The target is a membrane protein from Streptomyces finlayi, possibly just one domain of it.

Target sequence: MPVVLTVFITALQAALWGYARNLAQSAAREGVTAGRMYGAGPGAGAAQARSVLKRRAGTNLTGHAVSTAGSSPNLIRITVTGRAQSLVPGIPDWPVTAQASGEVERWTVPQ

The binder is a 120-residue nanobody, numbered sequentially rather than by an antibody scheme.

Starting sequence: QVQLQESGGGLVQAGGSLRLSCAASGSISLVLRMGWYRQAPGKEREQVAGISILGSAKYADSVKGRFTISRDNDTVYLQMNSLKPEDTAVYYCAALGLFLDPDSGLQQYWGQGTQVTVSS

The target's site combines helical residues, including Leu12, Ala15, Leu16 and Tyr19, with loops around Gly58 to Asn60 and Gln85 to Pro89. All structures and outcomes here are computed predictions, and none has been measured. Each trial mutates the reference, the best design so far. The first reference is the starting nanobody, which has no reliably modelled position on the target.

With L54W+Q108D, in CDR2 and CDR3, is the binder predicted to become less sticky toward the target?

Result: Yes, less sticky. Neither this variant nor the reference docks reliably, so contacts cannot say why.

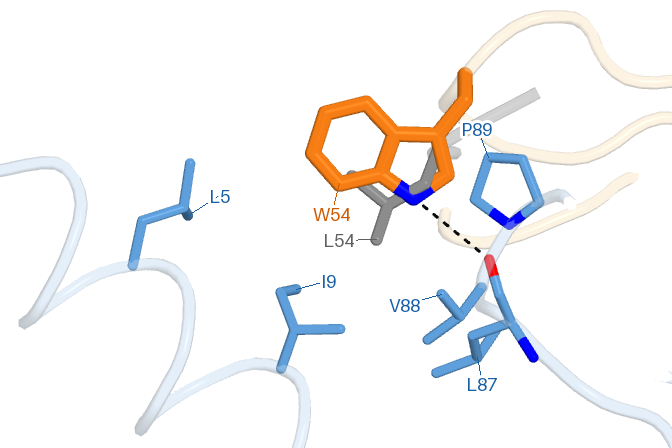
L54W near target Ile9, Leu87 and Val88, with the old side chain gray, the new one orange and target residues blue. Dashes in these pictures mark polar contacts in a single prediction; only those that persist from model to model count as bonds in the text.

What is L54F+Q108V likely to do to binding?

Result: Likely diminish it. The binder gains an aromatic ring at 54 and loses a polar group at 108, but its placement remains too uncertain to interpret.

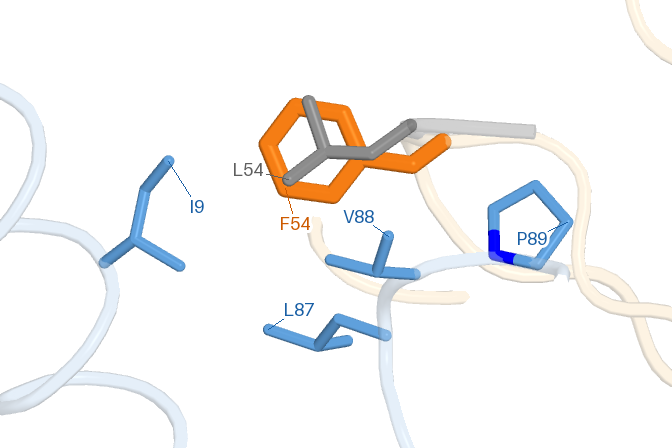
L54F near target Ile9, Leu87 and Pro89.

After Q108D alone, does predicted binding go down?

Result: No, it stays about level, still without a clear pose. This suggests that the bulky tryptophan caused the first trial's loss. The reference is unchanged.

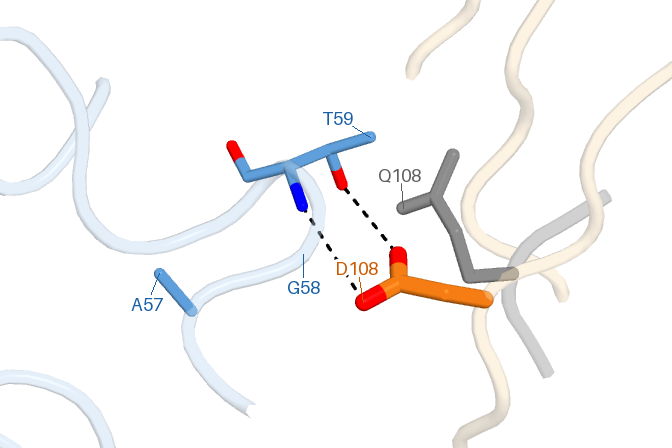
Q108D near target Ala57, Gly58 and Thr59.

Is S56A+A94N+Q108D expected to make the binder less sticky?

Result: No, stickier, and it becomes the reference. A credible pose emerges: CDR2's Ala56 rests against the target's nonpolar Val88 and Pro89, while in CDR3 Asn94 grazes target Thr59 and Asp108 hydrogen-bonds to target Asn60. Q108D did little alone, so at least one of the other mutations probably matters.

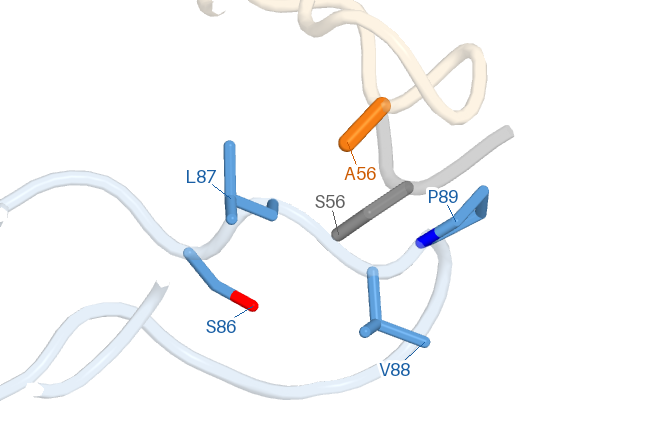
S56A near target Val88 and Pro89.

How is K58L+L96H likely to affect binding?

Result: Likely diminish it, and the pose becomes uncertain. CDR2's Lys58 lies against target Gln85 and forms a salt bridge with target Asp93, which leucine cannot do. CDR3's Leu96 contacts target Leu16 and Asn60, where histidine may be too polar.

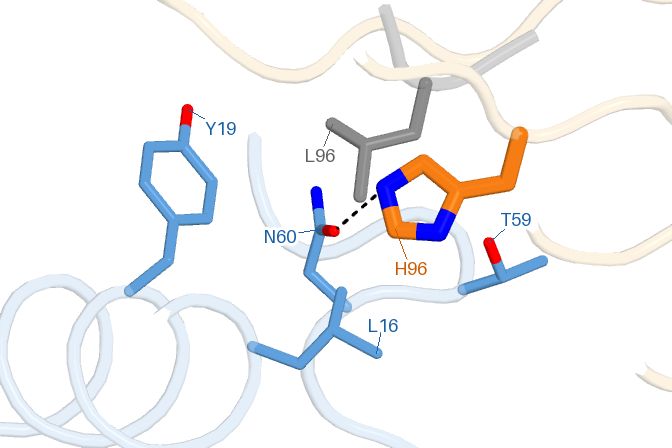
L96H near target Leu16, Tyr19 and Asn60.

Does D108L lower predicted binding?

Result: Yes, it goes down, and the binder no longer docks reliably. Leucine cannot reproduce Asp108's hydrogen bond to target Asn60, so a polar side chain seems useful here.

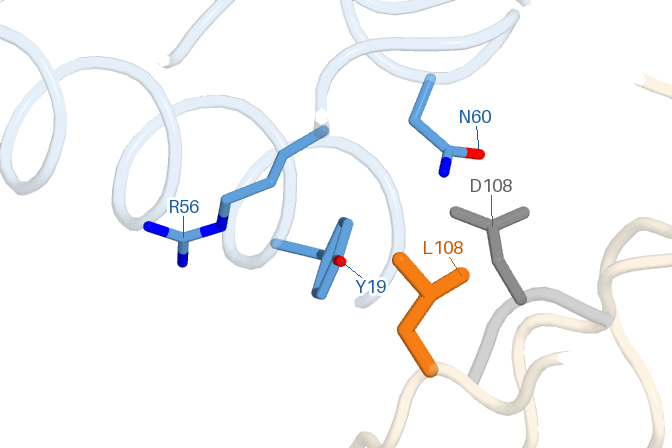
D108L near target Tyr19, Arg56 and Asn60.

With R33L+L96V, is the binder predicted to be less sticky?

Result: No, stickier, and this is the new reference. In CDR1, Arg33 hydrogen-bonds to target Thr59, Asn60 and Gln85. Leu33 gives up those bonds but stays against Thr59 and Gln85 and reaches the target's hydrophobic Leu16. The smaller Val96 leaves Leu16 and fits against target Tyr19, Thr59 and Asn60.

Elsewhere, binder Asn94 gains a hydrogen bond to Thr59's backbone, Asp108 gains one to Tyr19, and Trp110 meets target Gly58. The pair may let the whole surface seat better.

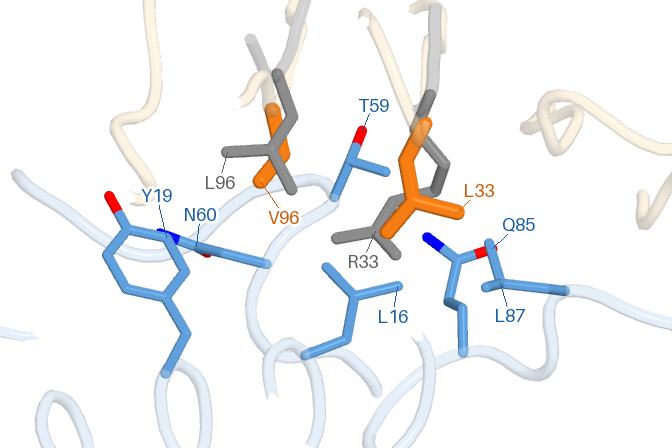
R33L and L96V near target Leu16, Tyr19, Thr59 and Gln85.

What is L33D+I53M+V96T likely to do to binding?

Result: Likely diminish it. Asp33 keeps only target Gln85, losing Leu16 and Thr59. CDR2's Ile53 just brushes target Leu87, whereas Met53 reaches target Leu12. Thr96 stays against target Tyr19 and hydrogen-bonds to Thr59, but loses Asn60. The lost nonpolar packing may outweigh these additions.

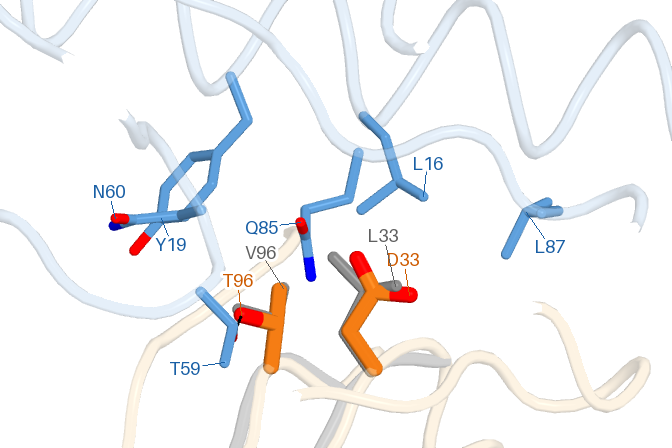
V96T and L33D near target Leu16, Tyr19, Thr59 and Gln85.

After L33F+L106I, does predicted binding go down?

Result: Yes, it falls. Phe33 keeps target Leu16 and Gln85 but trades Thr59 for Ser86 and Leu87. CDR3's Leu106 covers target Ala15, Leu16 and Tyr19, whereas Ile106 misses Tyr19. Framework Tyr37 also loses its backbone hydrogen bonds to target Gly58 and Thr59. New bonds from binder Lys58 and Asp108 apparently do not compensate.

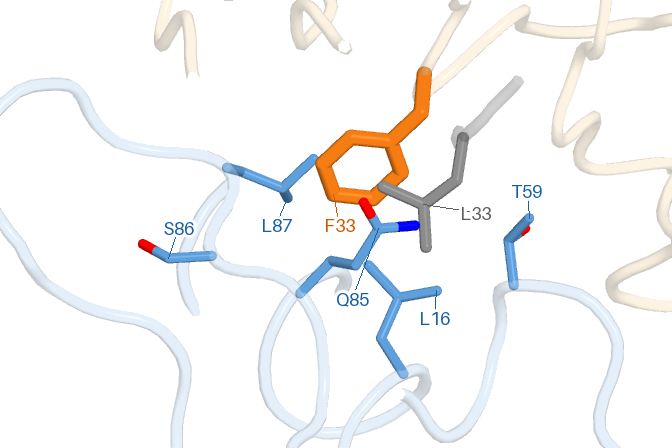
L33F near target Leu16, Gln85 and Leu87.

Is A57T+S104L expected to make the binder less sticky?

Result: No, stickier, and the reference takes both mutations. Neither position, in CDR2 and CDR3 respectively, touches the target steadily before or after, so contacts leave the gain unexplained.

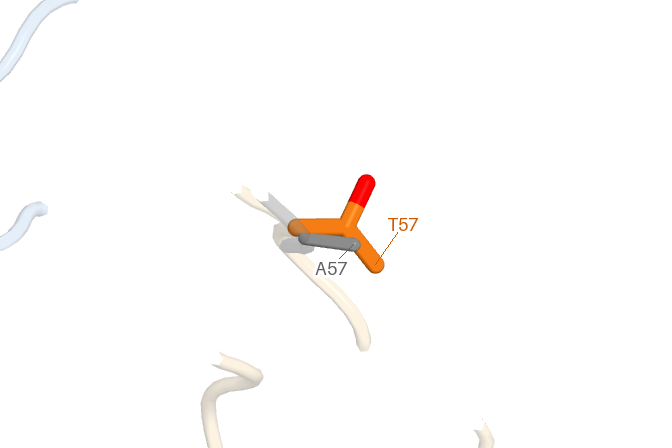
A57T, with no target residue close enough to draw.

How is L33Y+A56F likely to affect binding?

Result: Likely diminish it greatly, leaving no dependable pose. Large rings replace Leu33, nestled among target Leu16, Thr59 and Gln85, and Ala56, against target Pro89. Either could crowd the interface.

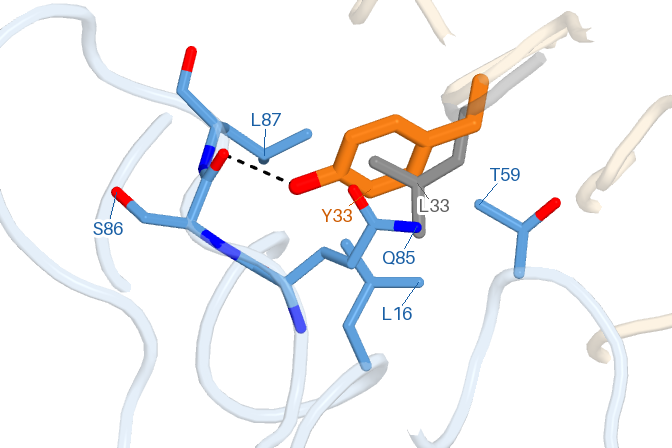
L33Y near target Leu16, Thr59 and Gln85.

Does L32W+A56G lower predicted binding?

Result: Yes, sharply, and the pose becomes uncertain. Tryptophan may be too large where CDR1's Leu32 meets target Leu16, while glycine removes the methyl group that binder Ala56 sets against target Pro89.

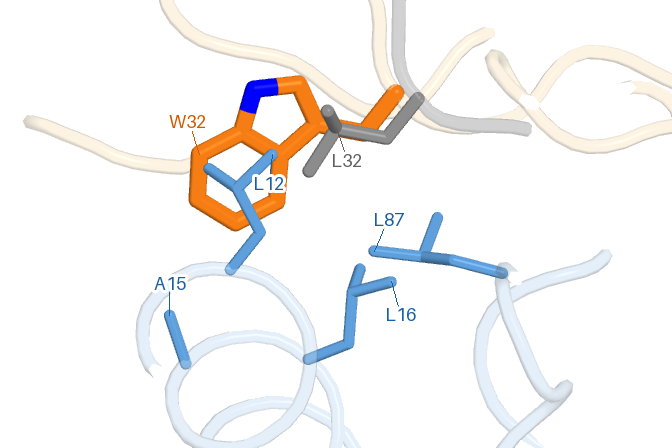
L32W near target Leu12, Ala15 and Leu16.

With L33H+Q107L, is the binder predicted to be less sticky?

Result: Yes, much less. His33, like Asp33, retains only target Gln85, and CDR3's Leu107 loses the glutamine's faint touch on target Tyr19. Despite some new contacts, binder Gln47 and Asn94 lose hydrogen bonds and Val96 leaves Tyr19. A polar residue at 33 may unsettle the surrounding fit.

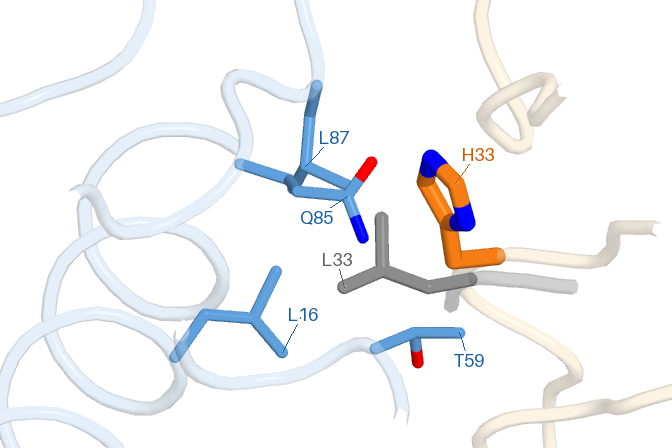
L33H near target Leu16, Thr59 and Gln85.

What is L32R+L106R likely to do to binding?

Result: Likely diminish it greatly, with no reliable docking. Both leucines contact target Leu16, and Leu106 also covers Ala15 and Tyr19. Charged arginines are probably a poor match for this largely nonpolar helix face.

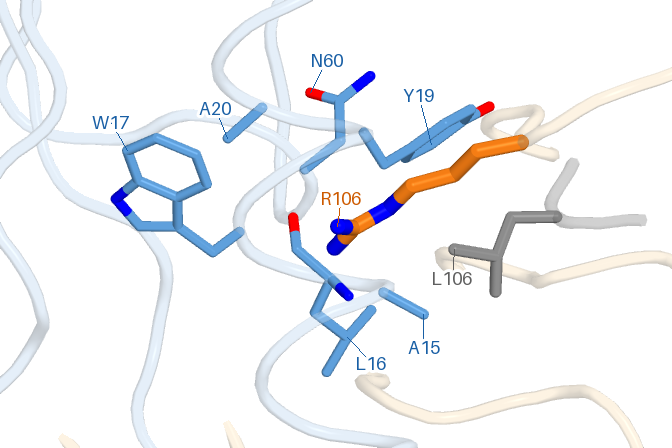
L106R, laid onto the earlier design's pose, near target Ala15, Leu16 and Tyr19.

After V31P+N94A, does predicted binding go down?

Result: Yes, it drops. CDR1 position 31 makes no lasting target contact as valine or proline. Asn94 hydrogen-bonds to both the backbone and side chain of target Thr59, which Ala94 merely grazes. Losing those bonds is a plausible cause, though proline could also distort its loop.

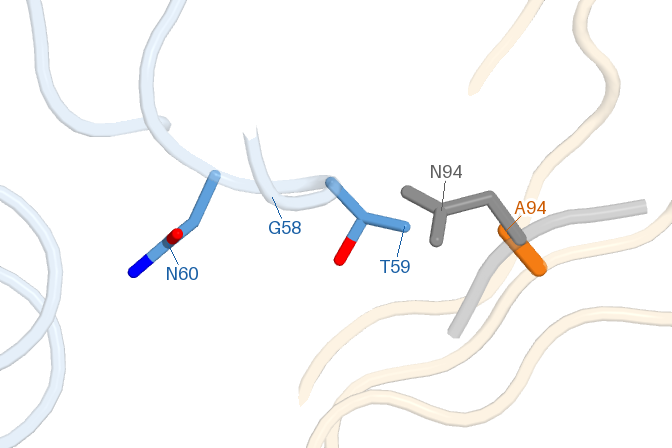
N94A near target Gly58, Thr59 and Asn60.

Is L30N+S52G+L106Y expected to make the binder less sticky?

Result: Yes, far less, and its placement becomes unclear. The mutations replace CDR1's Leu30 against target Phe8, CDR2's Ser52 with its hydrogen bond to target Leu87's backbone, and Leu106 on the target helix. This trial cannot separate their effects.

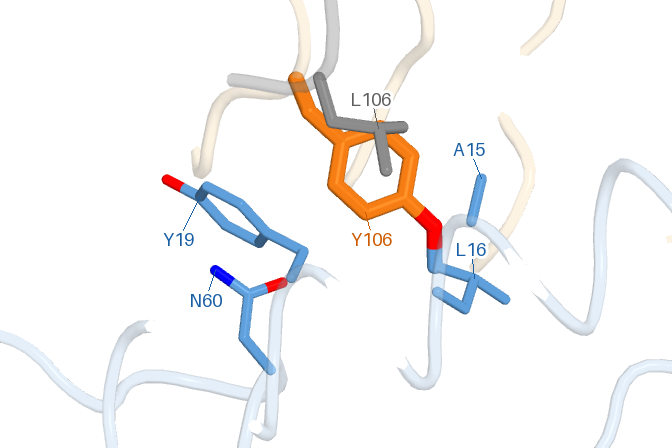
L106Y near target Ala15, Leu16 and Tyr19.

How is L106Y alone likely to affect binding?

Result: Likely diminish it greatly, so this mutation is enough for a large loss. Tyr106 touches target Ala15 and Tyr19 but misses Leu16. Binder Gln47 loses its hydrogen bond to target Gln85, and Asp108 loses one to Tyr19. Leucine's shape seems to suit this patch better than a ring.

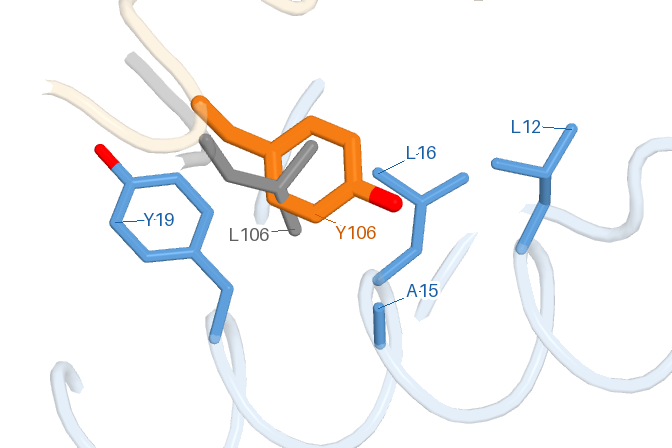
L106Y near target Leu12, Ala15, Leu16 and Tyr19.

Does G97A lower predicted binding?

Result: No, it goes up, and the mutation joins the reference. Neither residue steadily contacts the target. Alanine may stiffen CDR3 between Val96 and Leu106, but the contacts do not establish this.

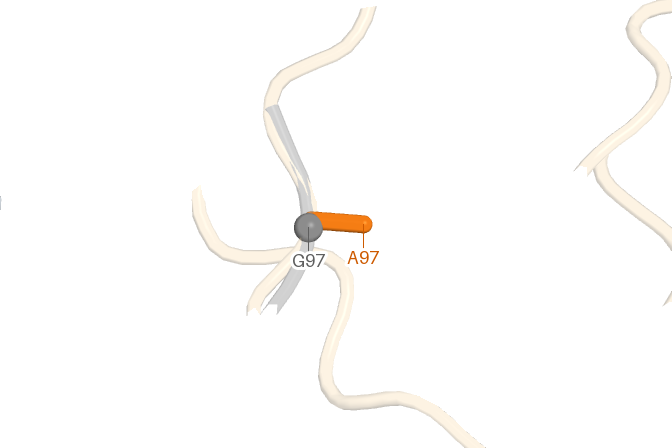
G97A, with no target residue close enough to draw.

With N94A+G105E, is the binder predicted to be less sticky?

Result: Yes, less sticky. Ala94 again forfeits the hydrogen bonds to target Thr59, and framework Arg45 loses its bond to target Lys54's backbone. CDR3 position 105 has no steady target contact either way. A second loss involving N94A supports a role for the asparagine, without isolating it.

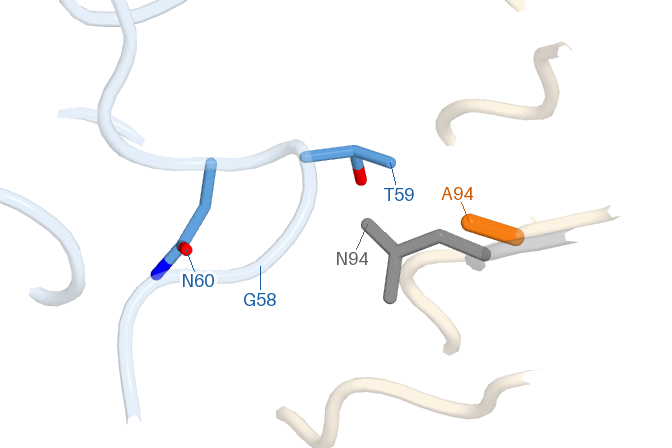
N94A beside target Gly58, Thr59 and Asn60.

The best design carries R33L+S56A+A57T+A94N+L96V+G97A+S104L+Q108D. It has a confidently modelled interface and is predicted to bind far better than the start.

Final sequence: QVQLQESGGGLVQAGGSLRLSCAASGSISLVLLMGWYRQAPGKEREQVAGISILGATKYADSVKGRFTISRDNDTVYLQMNSLKPEDTAVYYCNAVALFLDPDLGLQDYWGQGTQVTVSS

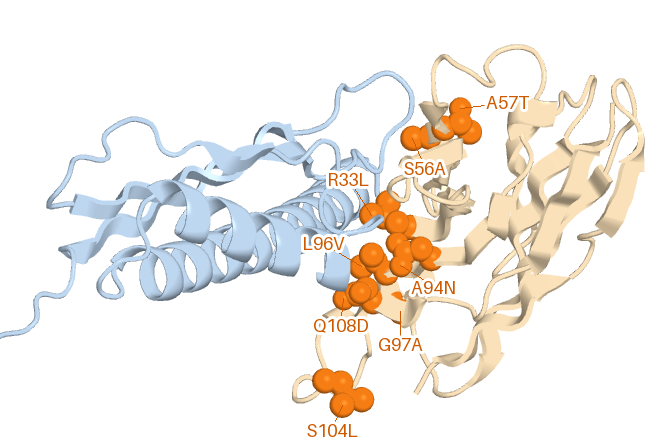
The final complex, with the target pale blue, the binder pale orange and side chains that differ from the start as orange spheres.

Against this target, the predictions favor medium-sized aliphatic side chains around its Ala15, Leu16 and Tyr19, supplied by binder Leu32, Leu33, Val96 and Leu106. Leu106 has the most direct support. The target's loop from Leu87 to Pro89 is met by binder Ser52, Leu54 and the small Ala56.

The predictions also favor well-placed polar partners. Binder Asn94 and Tyr37 hydrogen-bond to the target's Gly58 and Thr59 stretch, Asp108 to its Tyr19 and Gln47 to its Gln85. Binder Lys58 and Glu44 form salt bridges with target Asp93 and Lys54, respectively. Away from the contacts, alanine is favored over glycine at binder position 97.

Although many were tried only in combination, the changes the predictions disfavor are aromatic rings at binder positions 32, 33, 54, 56 and 106, polar or charged replacements for the aliphatic cluster, and nonpolar replacements for Lys58, Asn94 or Asp108.